Designing a minibinder against a ChrR cupin-like protein

A phenylalanine on a loop, just after a glycine and an aspartate, marks this site on the ChrR Cupin-like domain-containing protein from Gammaproteobacteria. Nearby strands, an acidic loop and a helix complete the surface.

Target sequence: MTTHTFDDHNIRWQKLGDFEHFTYYLFDVNIPLKTVDFIVKFDPNQSIFLHRHRALTHTFVLQGEHRLYEPDGGLKEVRPVGSYTASPAGEPHREGGGAEGAVVVYSIRGEAGVLFEVLDDDFNIVGTLGLEDFAQLLAQQNSL

Starting binder, 86 residues: SAKKIVEIHKAFAKKVAEEGLPSLTVVYAFPVLGGAKKALKKGEDVDFDEVFDRLKEVFDERAPLFPEQLDKIIKILDEVKEEFRN

Here is the predicted structure of the unmutated complex.
Amino acid sequence: MTTHTFDDHNIRWQKLGDFEHFTYYLFDVNIPLKTVDFIVKFDPNQSIFLHRHRALTHTFVLQGEHRLYEPDGGLKEVRPVGSYTASPAGEPHREGGGAEGAVVVYSIRGEAGVLFEVLDDDFNIVGTLGLEDFAQLLAQQNSL
Amino acid sequence: SAKKIVEIHKAFAKKVAEEGLPSLTVVYAFPVLGGAKKALKKGEDVDFDEVFDRLKEVFDERAPLFPEQLDKIIKILDEVKEEFRN
């Protein structure tokens, strides 16, 4: 048995509205503990919307190559399969997958309540995602 | 214009907050409005009616995420559309 290929048999990939270049699946949203656990699949050679993490985020790359980009699109960091990163809140960035995409697990400590800020190209906050927003997304996911 | 899209987004966010609707509501609008803004910056034509029609479709496709709030969201979209007609 090889352990190098992620088996997504039990993952029901979801779209977040019209957002492009990724799908996701929520494992758990825990309001009392203020944690969210989910998985994302990034399209090959594409980046997603500009955003800023507002909470401590643990990231595990299960497949492919996780790429982080500066807001202007310049490559900032490459995280290979099998890597783990802990990232504090604060830096605007884009994310994406390498030539074969990426599958990434996120575990977030949401003590402040807001987990993500969605930014436009002028760095204005155009929306936020907090624990309650993720709880709504999980409820929808489970009703399918 | 691209500036008009920014003002539309701000007006939508304001009305969503005033109605006590979740911030996820504003997030769902961003791909449509951001896409329209990007197209305008490239000099492409953007059909204002199609933008609002797509926004309504996004929320209608996600009705279970916004069960009792869909009518409020559609009303807000209609109000913002009328506010920025012309």

All structures and binding outcomes here are computational predictions rather than measurements.

The binder's second helix lies across target Phe19 and the strands carrying Val118 and Val126. Its third helix reaches both the Phe19 loop and the target helix. Each design makes one or more swaps in the current lead, the best binder so far.

1. Y28A/P31V/P64A alters Tyr28 and Pro31 in helix 2, which cover the target loop from Leu16 to Phe19, and Pro64 in helix 3, which has no steady contact. Computed binding goes down sharply. The binder no longer settles into a reliable pose. Lost packing against the loop is a likely cause, though the swaps cannot be judged separately.

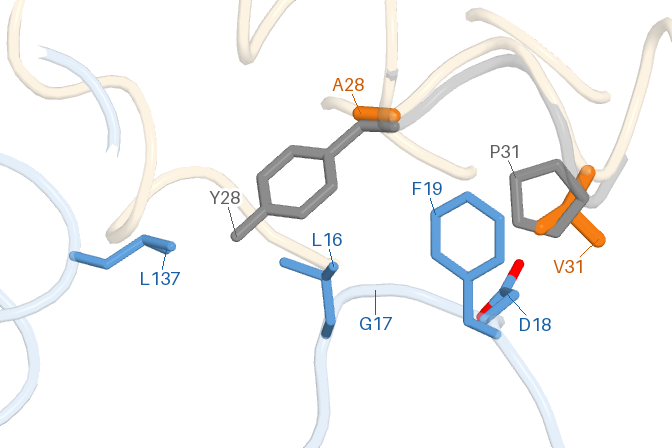
Y28A/P31V beside target Leu16 to Phe19, with old side chains gray, new ones orange and target residues blue. These views use one predicted model apiece and draw its polar contacts as dashes; a bond that most other predictions lack is treated as absent in the text.

2. V26Y replaces a helix 2 valine that grazes target Val126 and Gly127. The design underperforms badly in silico. Tyr26 packs against both, but binder Val27 loses target Val118 and Thr128, suggesting that the ring displaces its neighbor.

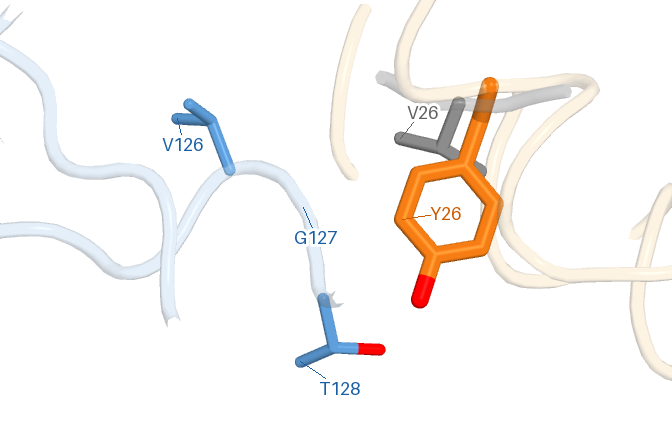
V26Y beside target Val126, Gly127 and Thr128.

3. R62Y changes a helix 3 arginine that hydrogen-bonds to the backbone of target Lys15. The modelled interface improves, and this becomes the current lead. Tyr62 rests on target Gly17 and hydrogen-bonds to its backbone and to Asp18, while binder Tyr28 also gains a bond to the Gly17 backbone. Either the new contacts or the removal of a long, charged side chain could be responsible.

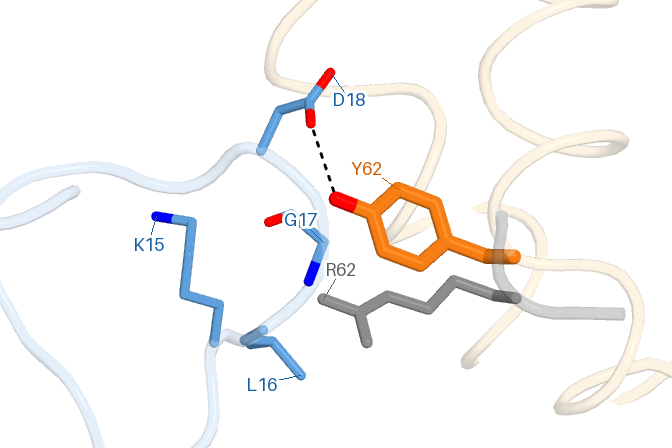
R62Y along the target loop from Lys15 to Asp18.

4. S23L replaces a helix 2 serine that hydrogen-bonds to both backbone and side chain of target Thr128. Computed binding goes down. Leu23 only brushes target Thr128 and Asp133, and its lack of a hydrogen-bonding group probably explains the loss.

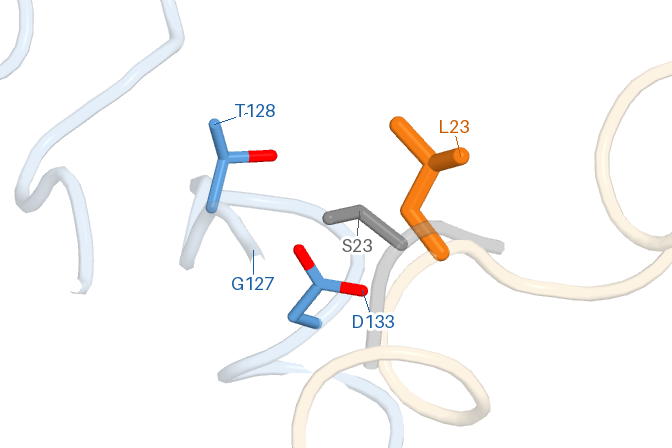
S23L near target Gly127, Thr128 and Asp133.

5. Y62N exchanges the tyrosine bonded to target Gly17 and Asp18. Computed binding holds about level, and the lead keeps Tyr62. Asn62 hardly reaches Gly17, so the earlier gain may owe more to losing arginine than to tyrosine's bonds.

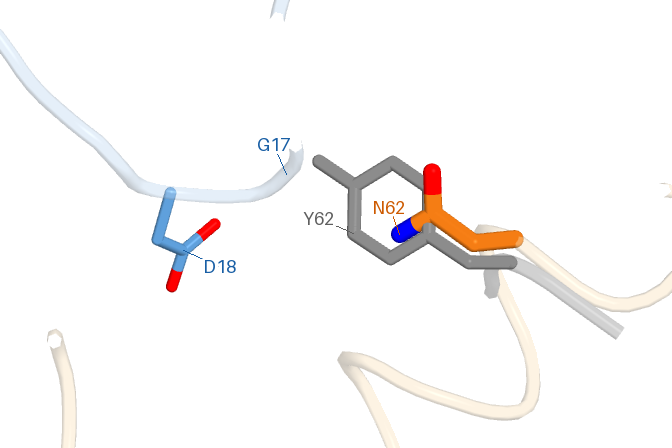
Y62N beside target Gly17 and Asp18.

6. T25I/F30V/Q69E changes Phe30 in helix 2, which packs against target Phe19, Val118, Asp120 and Val126, plus Thr25 in helix 2 and Gln69 in helix 4, neither in steady contact. The design outperforms the lead in silico, and all three swaps carry forward. Val30 keeps the hydrophobic partners without touching Asp120, Ile25 makes no steady contact, and Glu69 grazes target Gln136. A smaller residue at 30 may seat the helix better, but its effect is not isolated.

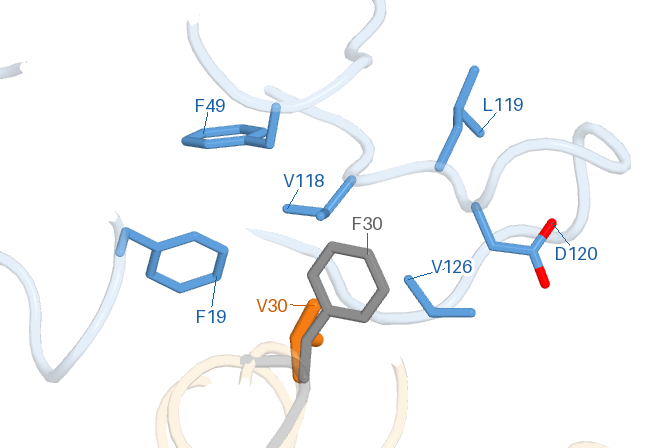
F30V among target Phe19, Val118, Asp120 and Val126.

7. L65N replaces a helix 3 leucine that lies against target Gln136, Leu137 and Gln140, its backbone hydrogen-bonded to Gln136. The modelled interface deteriorates. Asn65 touches only Gln140, moving its backbone bond there, and binder Tyr28 and Tyr62 lose bonds to the target loop. This suggests a shift in how helix 3 sits.

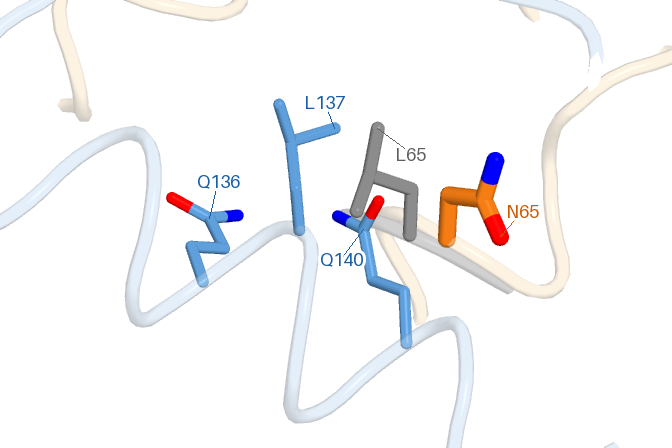
L65N against target Gln136, Leu137 and Gln140.

8. H9Y/V30F/L65K alters His9 in helix 1, bonded to the backbone of target Val126, along with Val30 on the hydrophobic patch and Leu65 on the target helix. Computed binding falls steeply. Tyr9 loses the hydrogen bond, Phe30 meets target Asp120 again, and Lys65 contacts only Gln140, as Asn65 does. Any of these may contribute.

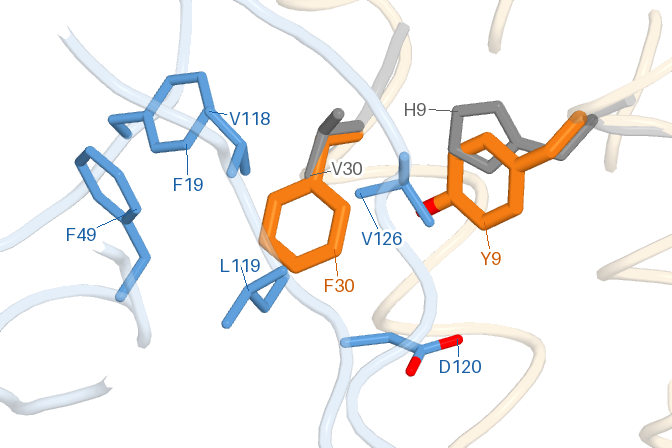
H9Y/V30F near target Phe19, Val118, Asp120 and Val126.

9. L65D puts an acid in place of the leucine on target Gln136, Leu137 and Gln140. The design roughly matches the lead in silico, and Leu65 stays. Asp65 gives up the packing but retains the backbone bond to Gln136, which asparagine and lysine both lose. That backbone placement may matter more than hydrophobic contact.

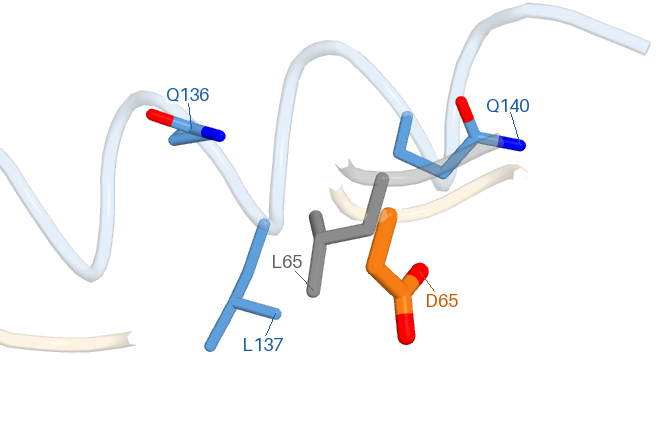
L65D against target Gln136, Leu137 and Gln140.

10. L24I/Y62F/F66L changes Leu24 in helix 2, which rests on target Asp133, Gln136 and Leu137, Tyr62 on target Gly17 and Asp18, and loop residue Phe66, which skims Gln136. Computed binding drops. Ile24 trades Gln136 for Leu129, Phe62 lacks tyrosine's bonds to the loop, and Leu66 has no steady contact. Binder Ser23 also loses its bond to the target Thr128 backbone. Since Asn62 manages without tyrosine's bonds, the other swaps are plausible suspects.

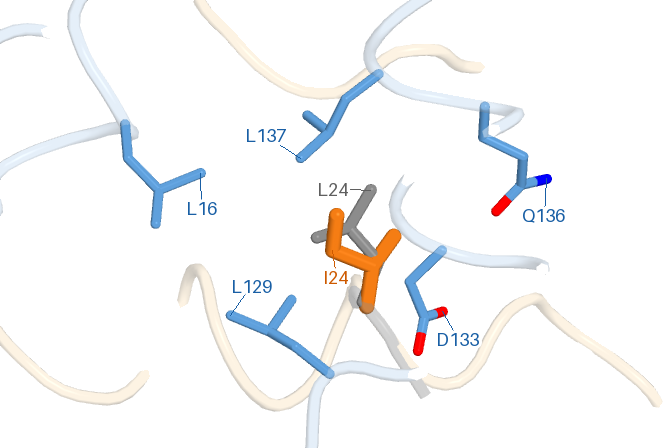
L24I among target Leu129, Asp133, Gln136 and Leu137.

11. H9Y/K41E/Y62N replaces His9 on target Val126, Tyr62 on target Gly17 and Asp18, and Lys41 in helix 2, which forms a salt bridge with target Asp122. Computed binding is essentially unchanged, so the lead stands. Tyr9 keeps only packing, Asn62 grazes Gly17, and Glu41 sits near the like charges of Asp121 and Asp122. The lost polar contacts appear dispensable, at least in this combination.

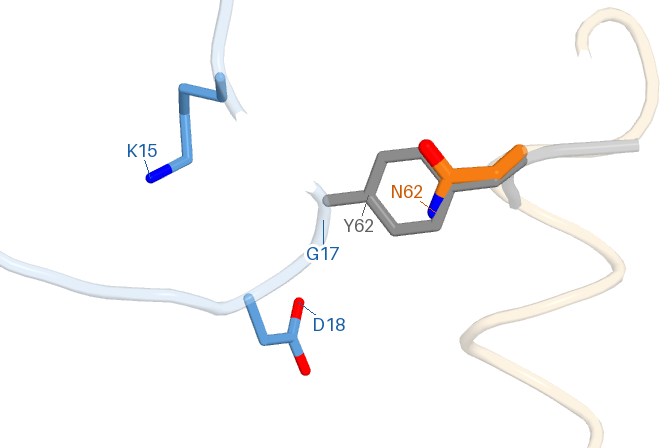
Y62N near target Lys15, Gly17 and Asp18.

12. Y62N, now alone in the current lead, again removes the ring on target Gly17 and Asp18. The two perform alike in silico, and Tyr62 remains. Asn62 makes only faint contact and binder Tyr28 loses its bond to Gly17, implying that these hydrogen bonds add little.

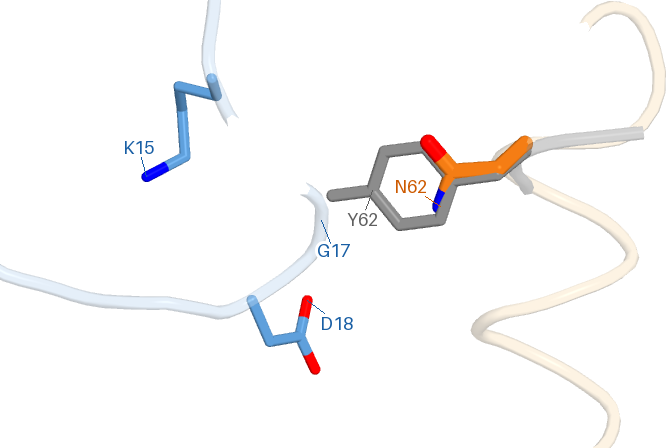
Y62N with target Lys15, Gly17 and Asp18.

13. K41E/Y62H/P64K changes the lysine paired with target Asp122, the tyrosine on Gly17 and Asp18, and a proline that brushes target Gln140. The modelled interface is about as good, and nothing carries forward. Glu41 lies near Asp122, while His62 and Lys64 scarcely reach the target. Surrounding water may soften the repulsion between the acids.

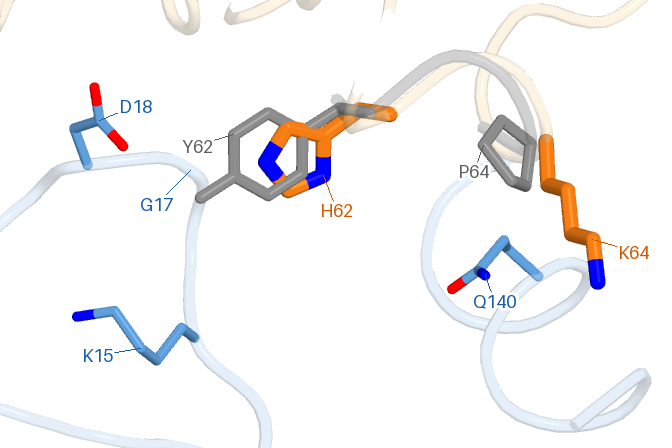
Y62H/P64K with target Lys15, Gly17, Asp18 and Gln140.

14. S23N/L24R/V27P alters Ser23, bonded to target Thr128 and Asp133, Leu24 on the target helix, and Val27, nestled against target Phe19 and Gly127 to Leu129. The design underperforms in silico. Asn23 still makes hydrogen bonds, but Arg24 loses Leu137 and Pro27 retains only Leu129. Reduced hydrophobic packing and proline's tendency to distort helices are both plausible causes.

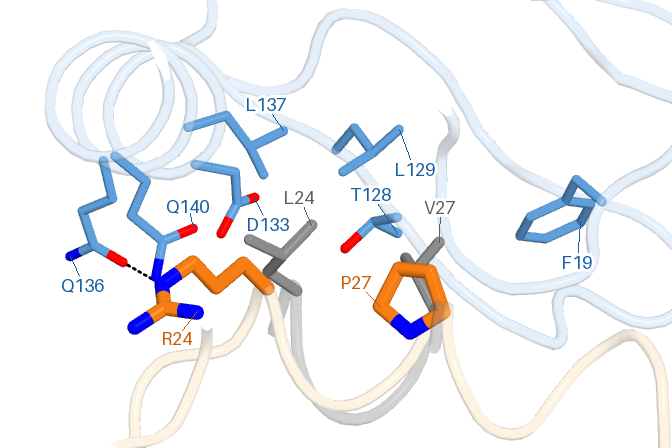
L24R/V27P near target Phe19, Leu129, Asp133 and Leu137.

15. V27Y enlarges the valine lying between target Phe19 and the Gly127 to Leu129 strand. The modelled interface deteriorates severely. Tyr27 adds hydrogen bonds to that strand's backbone, yet binder Ser23 and Tyr28 lose their bonds to the target backbone, and Leu24 its packing on target Asp133. The ring probably wedges its neighbors out of place.

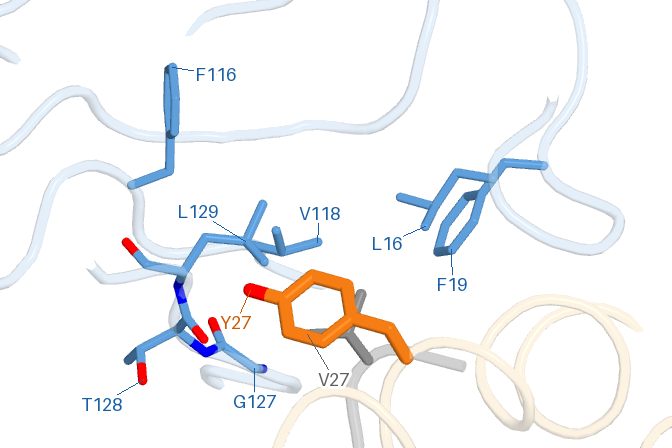
V27Y among target Phe19, Val118, Thr128 and Leu129.

16. K41Y removes the lysine bridging to target Asp122. Computed binding hardly moves, and the lead keeps Lys41. Tyr41 hydrogen-bonds to the same aspartate, consistent with a position that needs no positive charge.

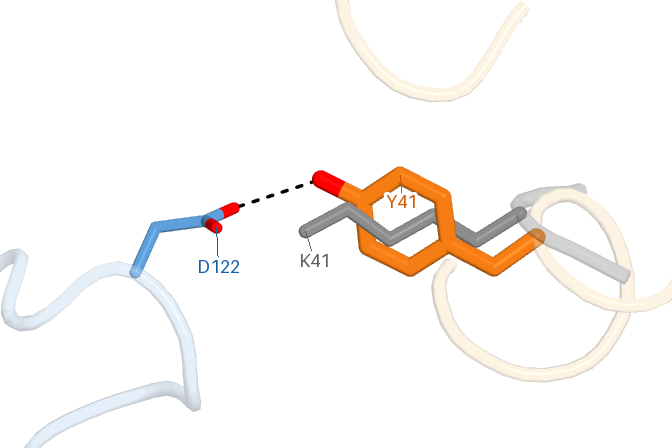
K41Y beside target Asp122.

17. V58Y replaces a helix 3 valine in light contact with target Asp18. In silico, the design underperforms the lead. Tyr58 packs against Asp18 and bonds to its backbone, so the contacts do not explain the decline.

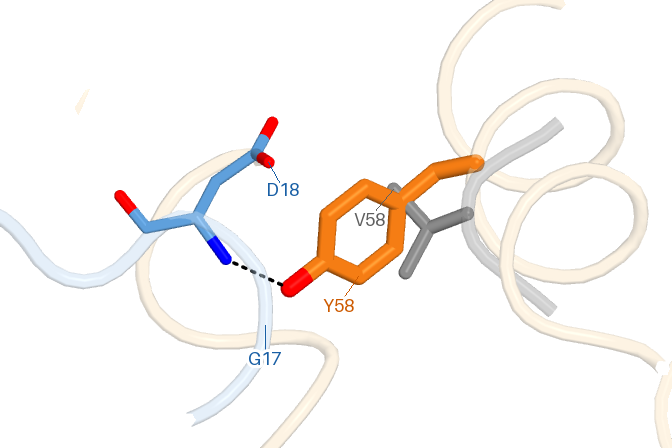
V58Y beside target Gly17 and Asp18.

The best binder overall is design 6, which carries T25I/F30V/R62Y/Q69E relative to the start. Its computed binding is far better than the starting binder's, and its interface is predicted with confidence.

Final sequence: SAKKIVEIHKAFAKKVAEEGLPSLIVVYAVPVLGGAKKALKKGEDVDFDEVFDRLKEVFDEYAPLFPEELDKIIKILDEVKEEFRN

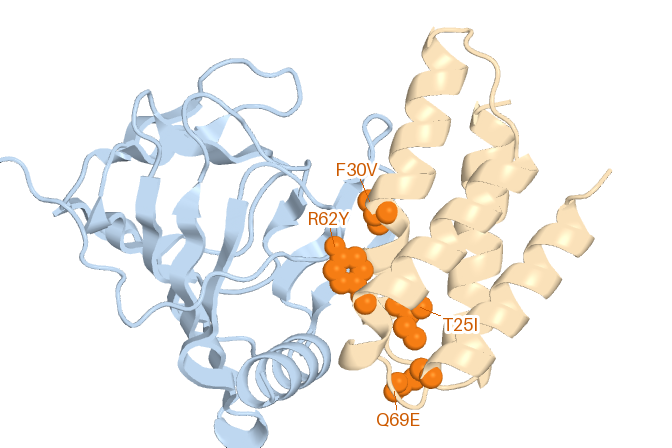
The final complex, with the target pale blue, the binder pale orange and the side chains changed by T25I/F30V/R62Y/Q69E as orange spheres.

The predictions favor a binder whose second helix presents compact hydrophobic side chains to target Phe19 and the neighboring strands: valine at 27 and, on evidence from combined swaps, at 30. Binder position 23 suits a hydrogen-bonding residue such as serine, facing target Thr128 and Asp133. Binder Leu24 on the target helix, and Tyr28 and Pro31 on the loop, seem worth keeping, although they are changed only in groups.

The edges are more permissive. Binder position 62 does about equally well with tyrosine, asparagine or, in combination, histidine, while arginine is less favored. Position 65 accepts leucine or aspartate, both keeping the backbone bond to target Gln136. Binder Lys37 and Lys41 pair with the acidic loop, though the first is untested and the second replaceable.

The predictions disfavor leucine at binder position 23, asparagine at 65, and tyrosine at 26, 27 or 58, where a larger side chain adds contacts of its own and still lowers computed binding.